# Substitutions in an antibody Fv directed at a TusA family sulfurtransferase

The target is a bacterial sulfurtransferase of the TusA family.

Target sequence: MMEKGIVVDVRGITPDERLKKVSAELDNVNVGELVEIVADDERMLKLAPMMVKSIGKAKFVKSWAAEDGFYHTLVRRE

Its site centres on a loop, V10 to T14, between the strand residue D9 and the helical stretch P15 to R18. Alongside lie the loop residues D40 and D41, the helical E42, R43 and L47, and a segment from D68 into the strand G69 to Y71.

The binder is an antibody Fv, whose residues are marked HC (heavy chain) or LC (light chain); unmarked residues belong to the target. Numbering is sequential along each chain. Every structure and binding outcome described here is computed rather than measured.

Starting design: VH: QVQLQQPGAELVKPGASVKVSCKASGYNFKYAPIYWVKQRPGQGLEWIGRILPGNDDTNYNQKFKGKATLTVDKSSSTAYMQLSSLTSEDSAVYYCAINGGENGIVMEYWGQGTSVTVSS VL: DIVMTQSQKFMSTSVGDRVSVTCKASQNINNYLAWYQQKPGQSPKALIYSASNRHSGVPDRFTGSGSGTDFTLTISNVQSEDLAEYFCQQEYSSPLTFGAGTKLELK

A model of the two together, with the target as the first chain:
Amino acid sequence: MMEKGIVVDVRGITPDERLKKVSAELDNVNVGELVEIVADDERMLKLAPMMVKSIGKAKFVKSWAAEDGFYHTLVRRE
Amino acid sequence: QVQLQQPGAELVKPGASVKVSCKASGYNFKYAPIYWVKQRPGQGLEWIGRILPGNDDTNYNQKFKGKATLTVDKSSSTAYMQLSSLTSEDSAVYYCAINGGENGIVMEYWGQGTSVTVSS
Amino acid sequence: DIVMTQSQKFMSTSVGDRVSVTCKASQNINNYLAWYQQKPGQSPKALIYSASNRHSGVPDRFTGSGSGTDFTLTISNVQSEDLAEYFCQQEYSSPLTFGAGTKLELK
């Protein structure tokens, strides 16, 4: 069974607000749980590790361009 | 192919409200943000706001708070923008636009525009 | 709000010319800059995203460049169908804001 994570949807969220939204949503996630961040910005593929590190509440797992045409980042709450 | 269909024109009286539709097809409506833009003749483009159809989350340009209300009907794949308390300043062409998700373009596909005329 | 300034309202050109449309942001927007083309009676069409990437179907004579605050749309070998209005738009911060536009006219 695939581990079911919480989805944080930042599509339509500007870069200056994106970090804040992800940080706030992670406060509601238990340590050890997976969170999938969905973005409409291909630049997230390069920027996600730094964003996640800057937030300091989760560990970066991976980012990918998904079949839905959007950009996904998987993190684990720490 | 992505299509956003808007009515061509709306004629309305001052003080009334108008609800402009944007019927979408050719993509997964639930996940693409929908943006609304105002254009007056001889003037630039003004971003009104956007709505996320999946959860109805909205973000408005402060200038349009109280003026514009964005909604969606997922069953018909239709977005709506309601403009309230209409004045001559609201006469403009209004566009809906979406990010189709393929290239990270915020306003990748645009509707044809709806010309709203507030008659005195 | 981030102000996007297109200092030239009109630019005159001839078929075959190279023209550059400039856009300046009031603060650093990295590469969160798009360019749109609009012809009379039509909706805007996306040309460039992420400052320098062409949207699908856009001819390679359109080139976007710049980052930070200073951006340029260059049209090489101008064609008659390129006579339109060009808008820049920042996508870094809400509210999303557009430049006032630059109309490219045939001389």

Initially, HC Y31 and HC P33 lie against R11, HC R50 hydrogen-bonds to the G12 backbone, and CDR-H3 reaches D40 and Y71. The light chain meets P15, D16, D41 and R43. Each round is compared with the working design, the best so far.

## Round 1

When introduced together, LC S50→E, LC Y92→L and LC S94→Q greatly impair predicted binding. Previously, LC Y92 rested against P15 and D16 and shared a backbone hydrogen bond with D16, while LC S50 grazed R43 and LC S94 grazed T14 and D16. The variant cannot be placed reliably on the target, so its contacts offer no explanation. The starting design is kept.

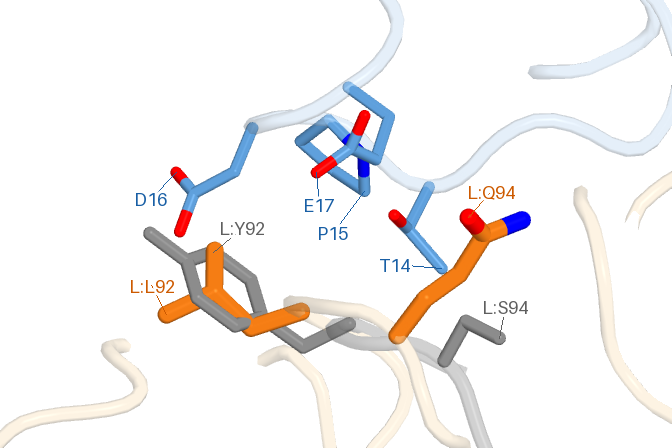
LC Y92→L and LC S94→Q beside T14 to E17, with old side chains gray, new ones orange and target residues blue. Dashes in these pictures mark polar contacts in a single prediction; only those that persist from model to model count as bonds in the text.

## Round 2

The combination HC Y35→N, HC G101→I and LC Y32→N probably binds far more loosely, and is discarded. Again no dependable binding mode emerges. The two HC positions made only glancing contacts, whereas LC Y32 lay against P15 and R43 and hydrogen-bonded to D41. Losing that ring is a plausible cause, though it is not isolated.

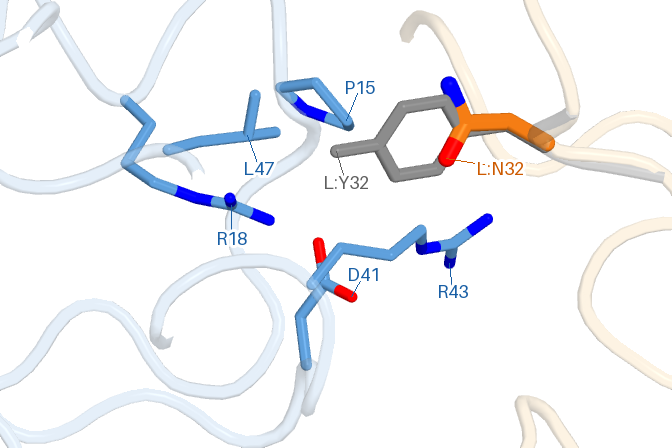
LC Y32→N, laid onto the earlier design's pose, near P15, D41, R43 and L47.

## Round 3

The predicted verdict on HC N103→H is improved binding. The CDR-H3 asparagine only brushed E42 and Y71. Histidine lies against E42 and hydrogen-bonds to it, and also forms a backbone-mediated bond with Y71, although HC N99 loses its close fit against D40. A larger polar ring plausibly suits the glutamate by offering both surface and a hydrogen-bond donor. The substitution is carried forward.

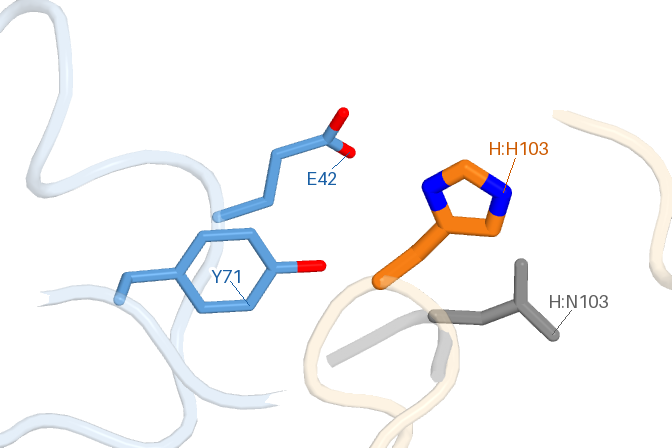
HC N103→H beside E42 and Y71.

## Round 4

Predicted affinity following HC Y35→N and LC Y92→D turns out lower. HC N35 gives up light contact with G12 and D40, and LC D92 loses the tyrosine's fit against P15 and D16 along with its backbone bond. Aspartate may also be unwelcome beside the acidic D16. LC Y32 gains contact with L47, but the bonds from HC H103 to E42 and LC S93 to D16 disappear. Neither substitution is kept.

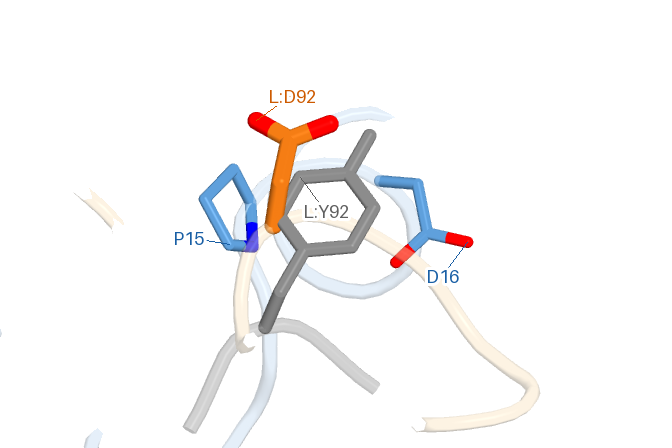
LC Y92→D beside P15 and D16.

## Round 5

Introduced as a pair, HC P33→A and HC G54→R improve predicted binding. Alanine only skims G12, where proline lay against both R11 and G12. In CDR-H2, however, arginine replaces a glycine with no lasting contact, extending along D9 and R11 to form a salt bridge with D9 and a hydrogen bond to the R11 backbone. These gains may outweigh the nearby positive charge of R11 and a lost bond between LC N31 and R43. Both substitutions join the working design, their shares unresolved.

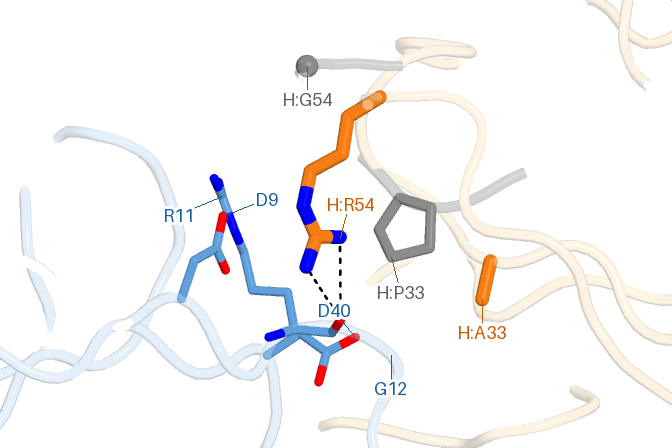
HC G54→R and HC P33→A with D9, R11, G12 and D40.

## Round 6

With LC S94→N, predicted binding is probably indistinguishable from that of the working design. Serine grazed T14 and D16, and asparagine grazes only T14. Neither small polar side chain appears to contribute much, and serine stays.

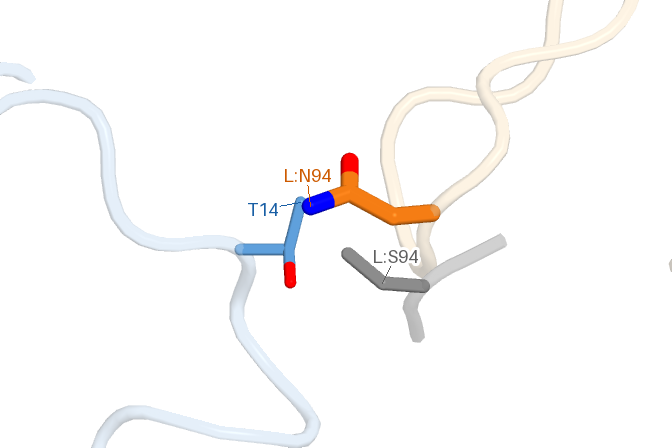
LC S94→N beside T14.

## Round 7

For HC G101→K with HC I105→P, the computed verdict is greatly improved binding. Neither CDR-H3 position previously held a stable contact. Lysine now lies along G69 and F70 and hydrogen-bonds to the D68 backbone, as suits a long aliphatic chain ending in a donor. Proline rests against T14 and may stiffen the loop.

Elsewhere, HC A33 settles against G12, HC Y35 takes over from HC R50 in bonding to the G12 backbone, and HC R50 forms a salt bridge with E17. LC Y32 loses its bond to D41. Both substitutions are retained, and the credit belongs to the pair.

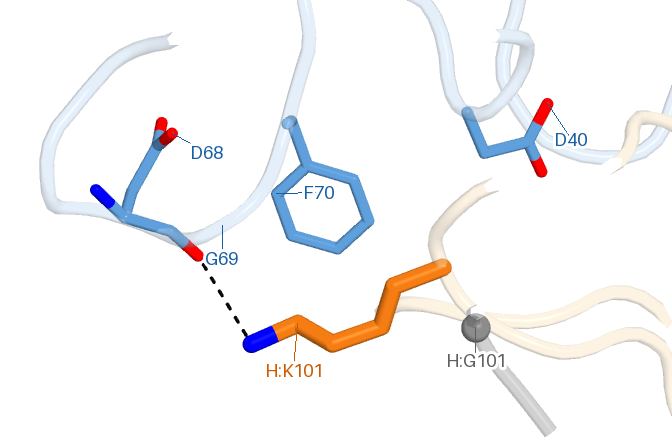
HC G101→K beside D40, D68, G69 and F70.

## Round 8

Modelled affinity after HC N28→T is essentially unchanged. Neither residue at this CDR-H1 position engages the target consistently, which fits the neutral result. Asparagine is kept.

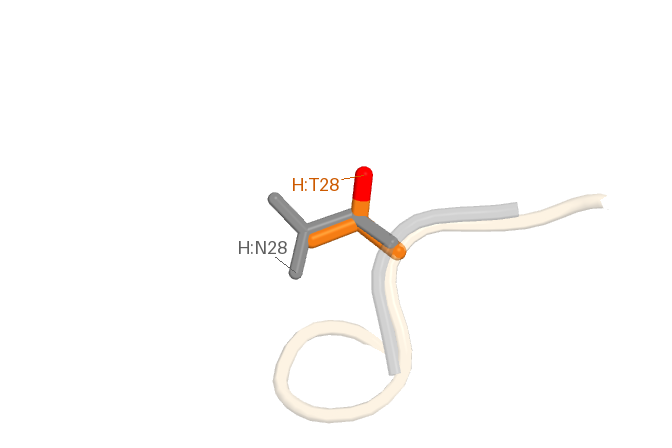
HC N28→T, with no target residue close enough to be drawn.

## Round 9

Together, LC H55→F, LC E91→D and LC Y92→H are predicted to improve binding. LC 55, in CDR-L2, stays away from the target. In CDR-L3, the shorter LC D91 preserves the salt bridge with R43, and LC H92 keeps the backbone bond with D16 but loses contact with P15. LC S94 comes to rest against E17, while LC N31 loses a bond to R43. These contacts do not clearly explain the gain. All three are carried forward.

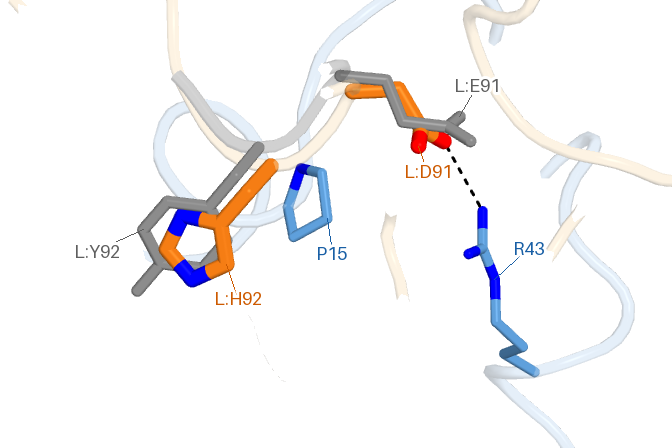
LC Y92→H and LC E91→D with P15 and R43.

## Round 10

The variant carrying HC E102→Y and LC D91→E is probably a looser binder, and is set aside. Tyrosine removes a negative charge near E42 while keeping the backbone bond to E42 and the contact with Y71. LC E91 still pairs with R43, and LC N31 regains a bond there. The contacts leave the decline unexplained, though it fits a possible preference for aspartate at LC 91.

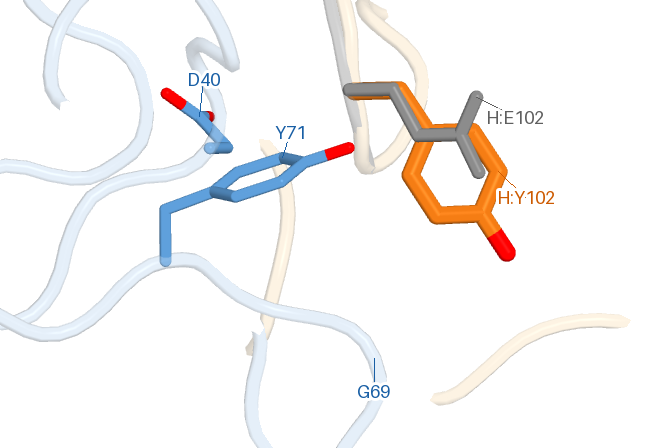
HC E102→Y near D40, G69 and Y71.

## Round 11

The predicted verdict on HC K101→W with LC H92→W is reduced binding. HC W101 touches F70 but gives up G69 and the bond to the D68 backbone. LC W92 meets P15 but loses the backbone bond with D16. HC E102 also leaves Y71. New bonds form elsewhere with E17, D40 and D41, yet trading two anchoring hydrogen bonds for aromatic bulk seems a poor exchange. The working design stands.

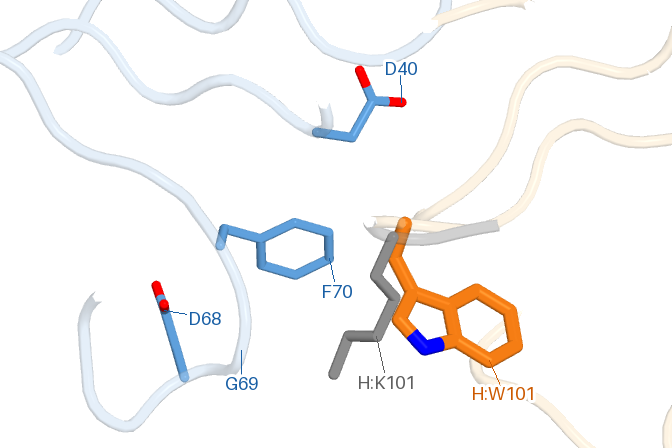
HC K101→W beside D40, D68, G69 and F70.

## Round 12

Computed affinity following HC L52→V, HC E102→K and LC Y32→E turns out far lower. Leucine covered G12 and I13, whereas valine merely brushes R11, and neighbouring HC R54 loses its bonds to the D9 and R11 backbone. HC K102 keeps the E42 backbone bond and Y71 contact, and LC E32 still meets P15 and R43. The visible damage thus centres on CDR-H2, although no substitution is isolated. None is kept.

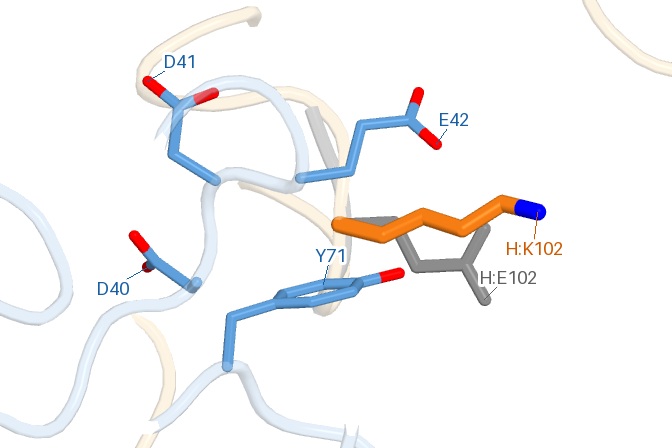
HC E102→K with D40, D41, E42 and Y71.

## Round 13

On its own, HC G100→L severely impairs predicted binding. Glycine lightly touched D40, while leucine finds no stable partner. HC A33 and HC L52 lose G12, which HC Y35 and HC R50 now lie against, and HC R50 exchanges its E17 salt bridge for a bond to the R11 backbone. CDR-H3 may need glycine's small size or backbone freedom to seat the heavy chain, and glycine stays.

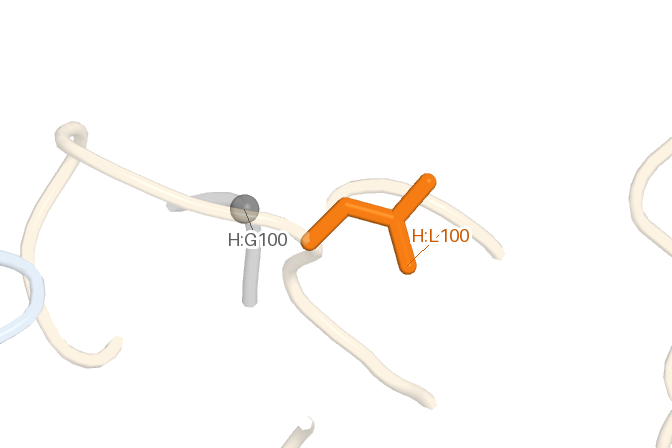
HC G100→L, with no target residue close enough to be drawn.

## Round 14

Combining HC L52→T, HC R54→Y and LC S93→T probably loosens binding greatly. HC T52 and HC Y54 only skim D9 and R11, forfeiting the leucine's cover of G12 and I13 and the arginine's salt bridge and backbone bonds. The links from HC R50 to E17 and HC H103 to E42 also vanish. Closer contact between LC T93 and D16, and between HC R50 and the G12 loop, apparently cannot compensate. The set is dropped.

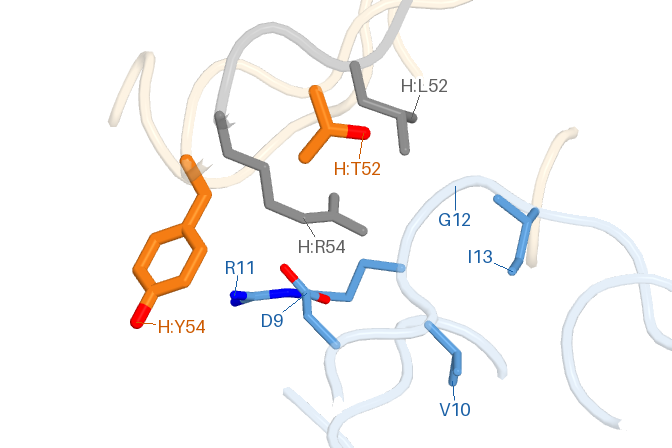
HC R54→Y and HC L52→T along D9 to I13.

## Round 15

For LC Y32→L, the modelled verdict is reduced binding. Leucine still meets R43 but no longer P15, and LC N31 loses its backbone-mediated bond with R43. The broad aromatic ring seems better suited to spanning a proline and an arginine, so this CDR-L1 tyrosine remains.

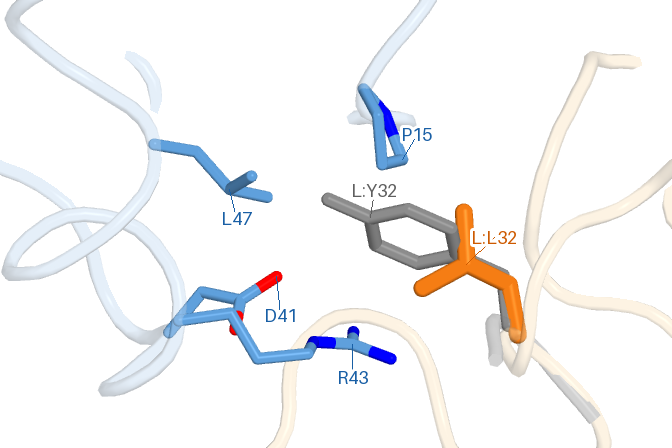
LC Y32→L among P15, D41, R43 and L47.

## Round 16

Predicted affinity with LC S93→H turns out about the same. Histidine lies against D16, which serine only grazed, and LC S94 gains backbone-mediated bonds with T14 and D16. The extra contacts bring no evident benefit, and serine is retained.

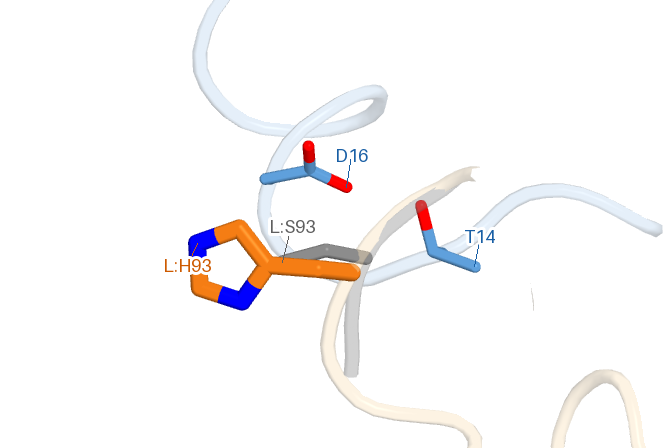
LC S93→H beside T14 and D16.

## Round 17

When introduced into the working design, LC D91→G impairs predicted binding. The salt bridge with R43 disappears, leaving only faint contact with T14 and P15. The heavy chain's contacts also shift: HC A33 and HC L52 lose G12, and HC R50 leaves E17 for the R11 backbone. The acidic side chain probably helps position the whole Fv, and it is kept.

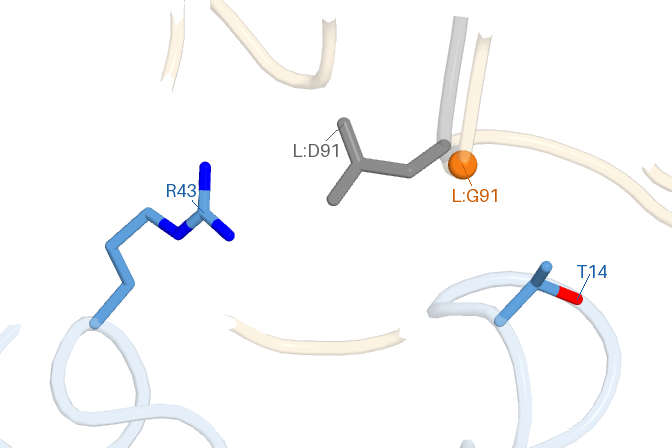
LC D91→G with T14 and R43.

## The resulting design and the target's preferences

The best design is that of round 9, which has a confidently modelled interface and is predicted to bind far better than the start. It carries HC P33→A, G54→R, G101→K, N103→H and I105→P, together with LC H55→F, E91→D and Y92→H.

Final design: VH: QVQLQQPGAELVKPGASVKVSCKASGYNFKYAAIYWVKQRPGQGLEWIGRILPRNDDTNYNQKFKGKATLTVDKSSSTAYMQLSSLTSEDSAVYYCAINGKEHGPVMEYWGQGTSVTVSS VL: DIVMTQSQKFMSTSVGDRVSVTCKASQNINNYLAWYQQKPGQSPKALIYSASNRFSGVPDRFTGSGSGTDFTLTISNVQSEDLAEYFCQQDHSSPLTFGAGTKLELK

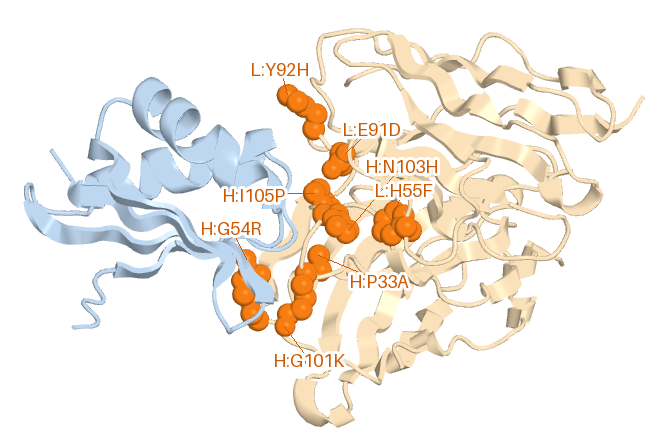
The final complex, with the target pale blue, the binder pale orange and side chains that differ from the start as orange spheres.

Along D9 to E17, the predictions favor arginine at HC 54 to pair with D9 and bond to the adjacent backbone, leucine at HC 52 to cover G12 and I13, and proline at HC 105 against I13 and T14. HC Y35 bonds to the G12 backbone and HC R50 pairs with E17. Across D40 to E42 and D68 to Y71, they favor glycine at HC 100 and hydrogen-bond donors, namely HC K101 and HC H103, supported by backbone bonds from HC 102 to 104. On the light chain, they favor an acid at LC 91 for R43, tyrosine at LC 32 across P15 and R43, and a residue at LC 92 that preserves the backbone bond with D16.

The predictions most directly disfavor leucine at HC 100 or LC 32 and removal of the LC 91 acid. Smaller residues at HC 35 or HC 52, tyrosine at HC 54 and tryptophan at HC 101 or LC 92 are also suspect, though tested only in combination. The single substitutions tried at HC 28, LC 93 and LC 94 make little predicted difference.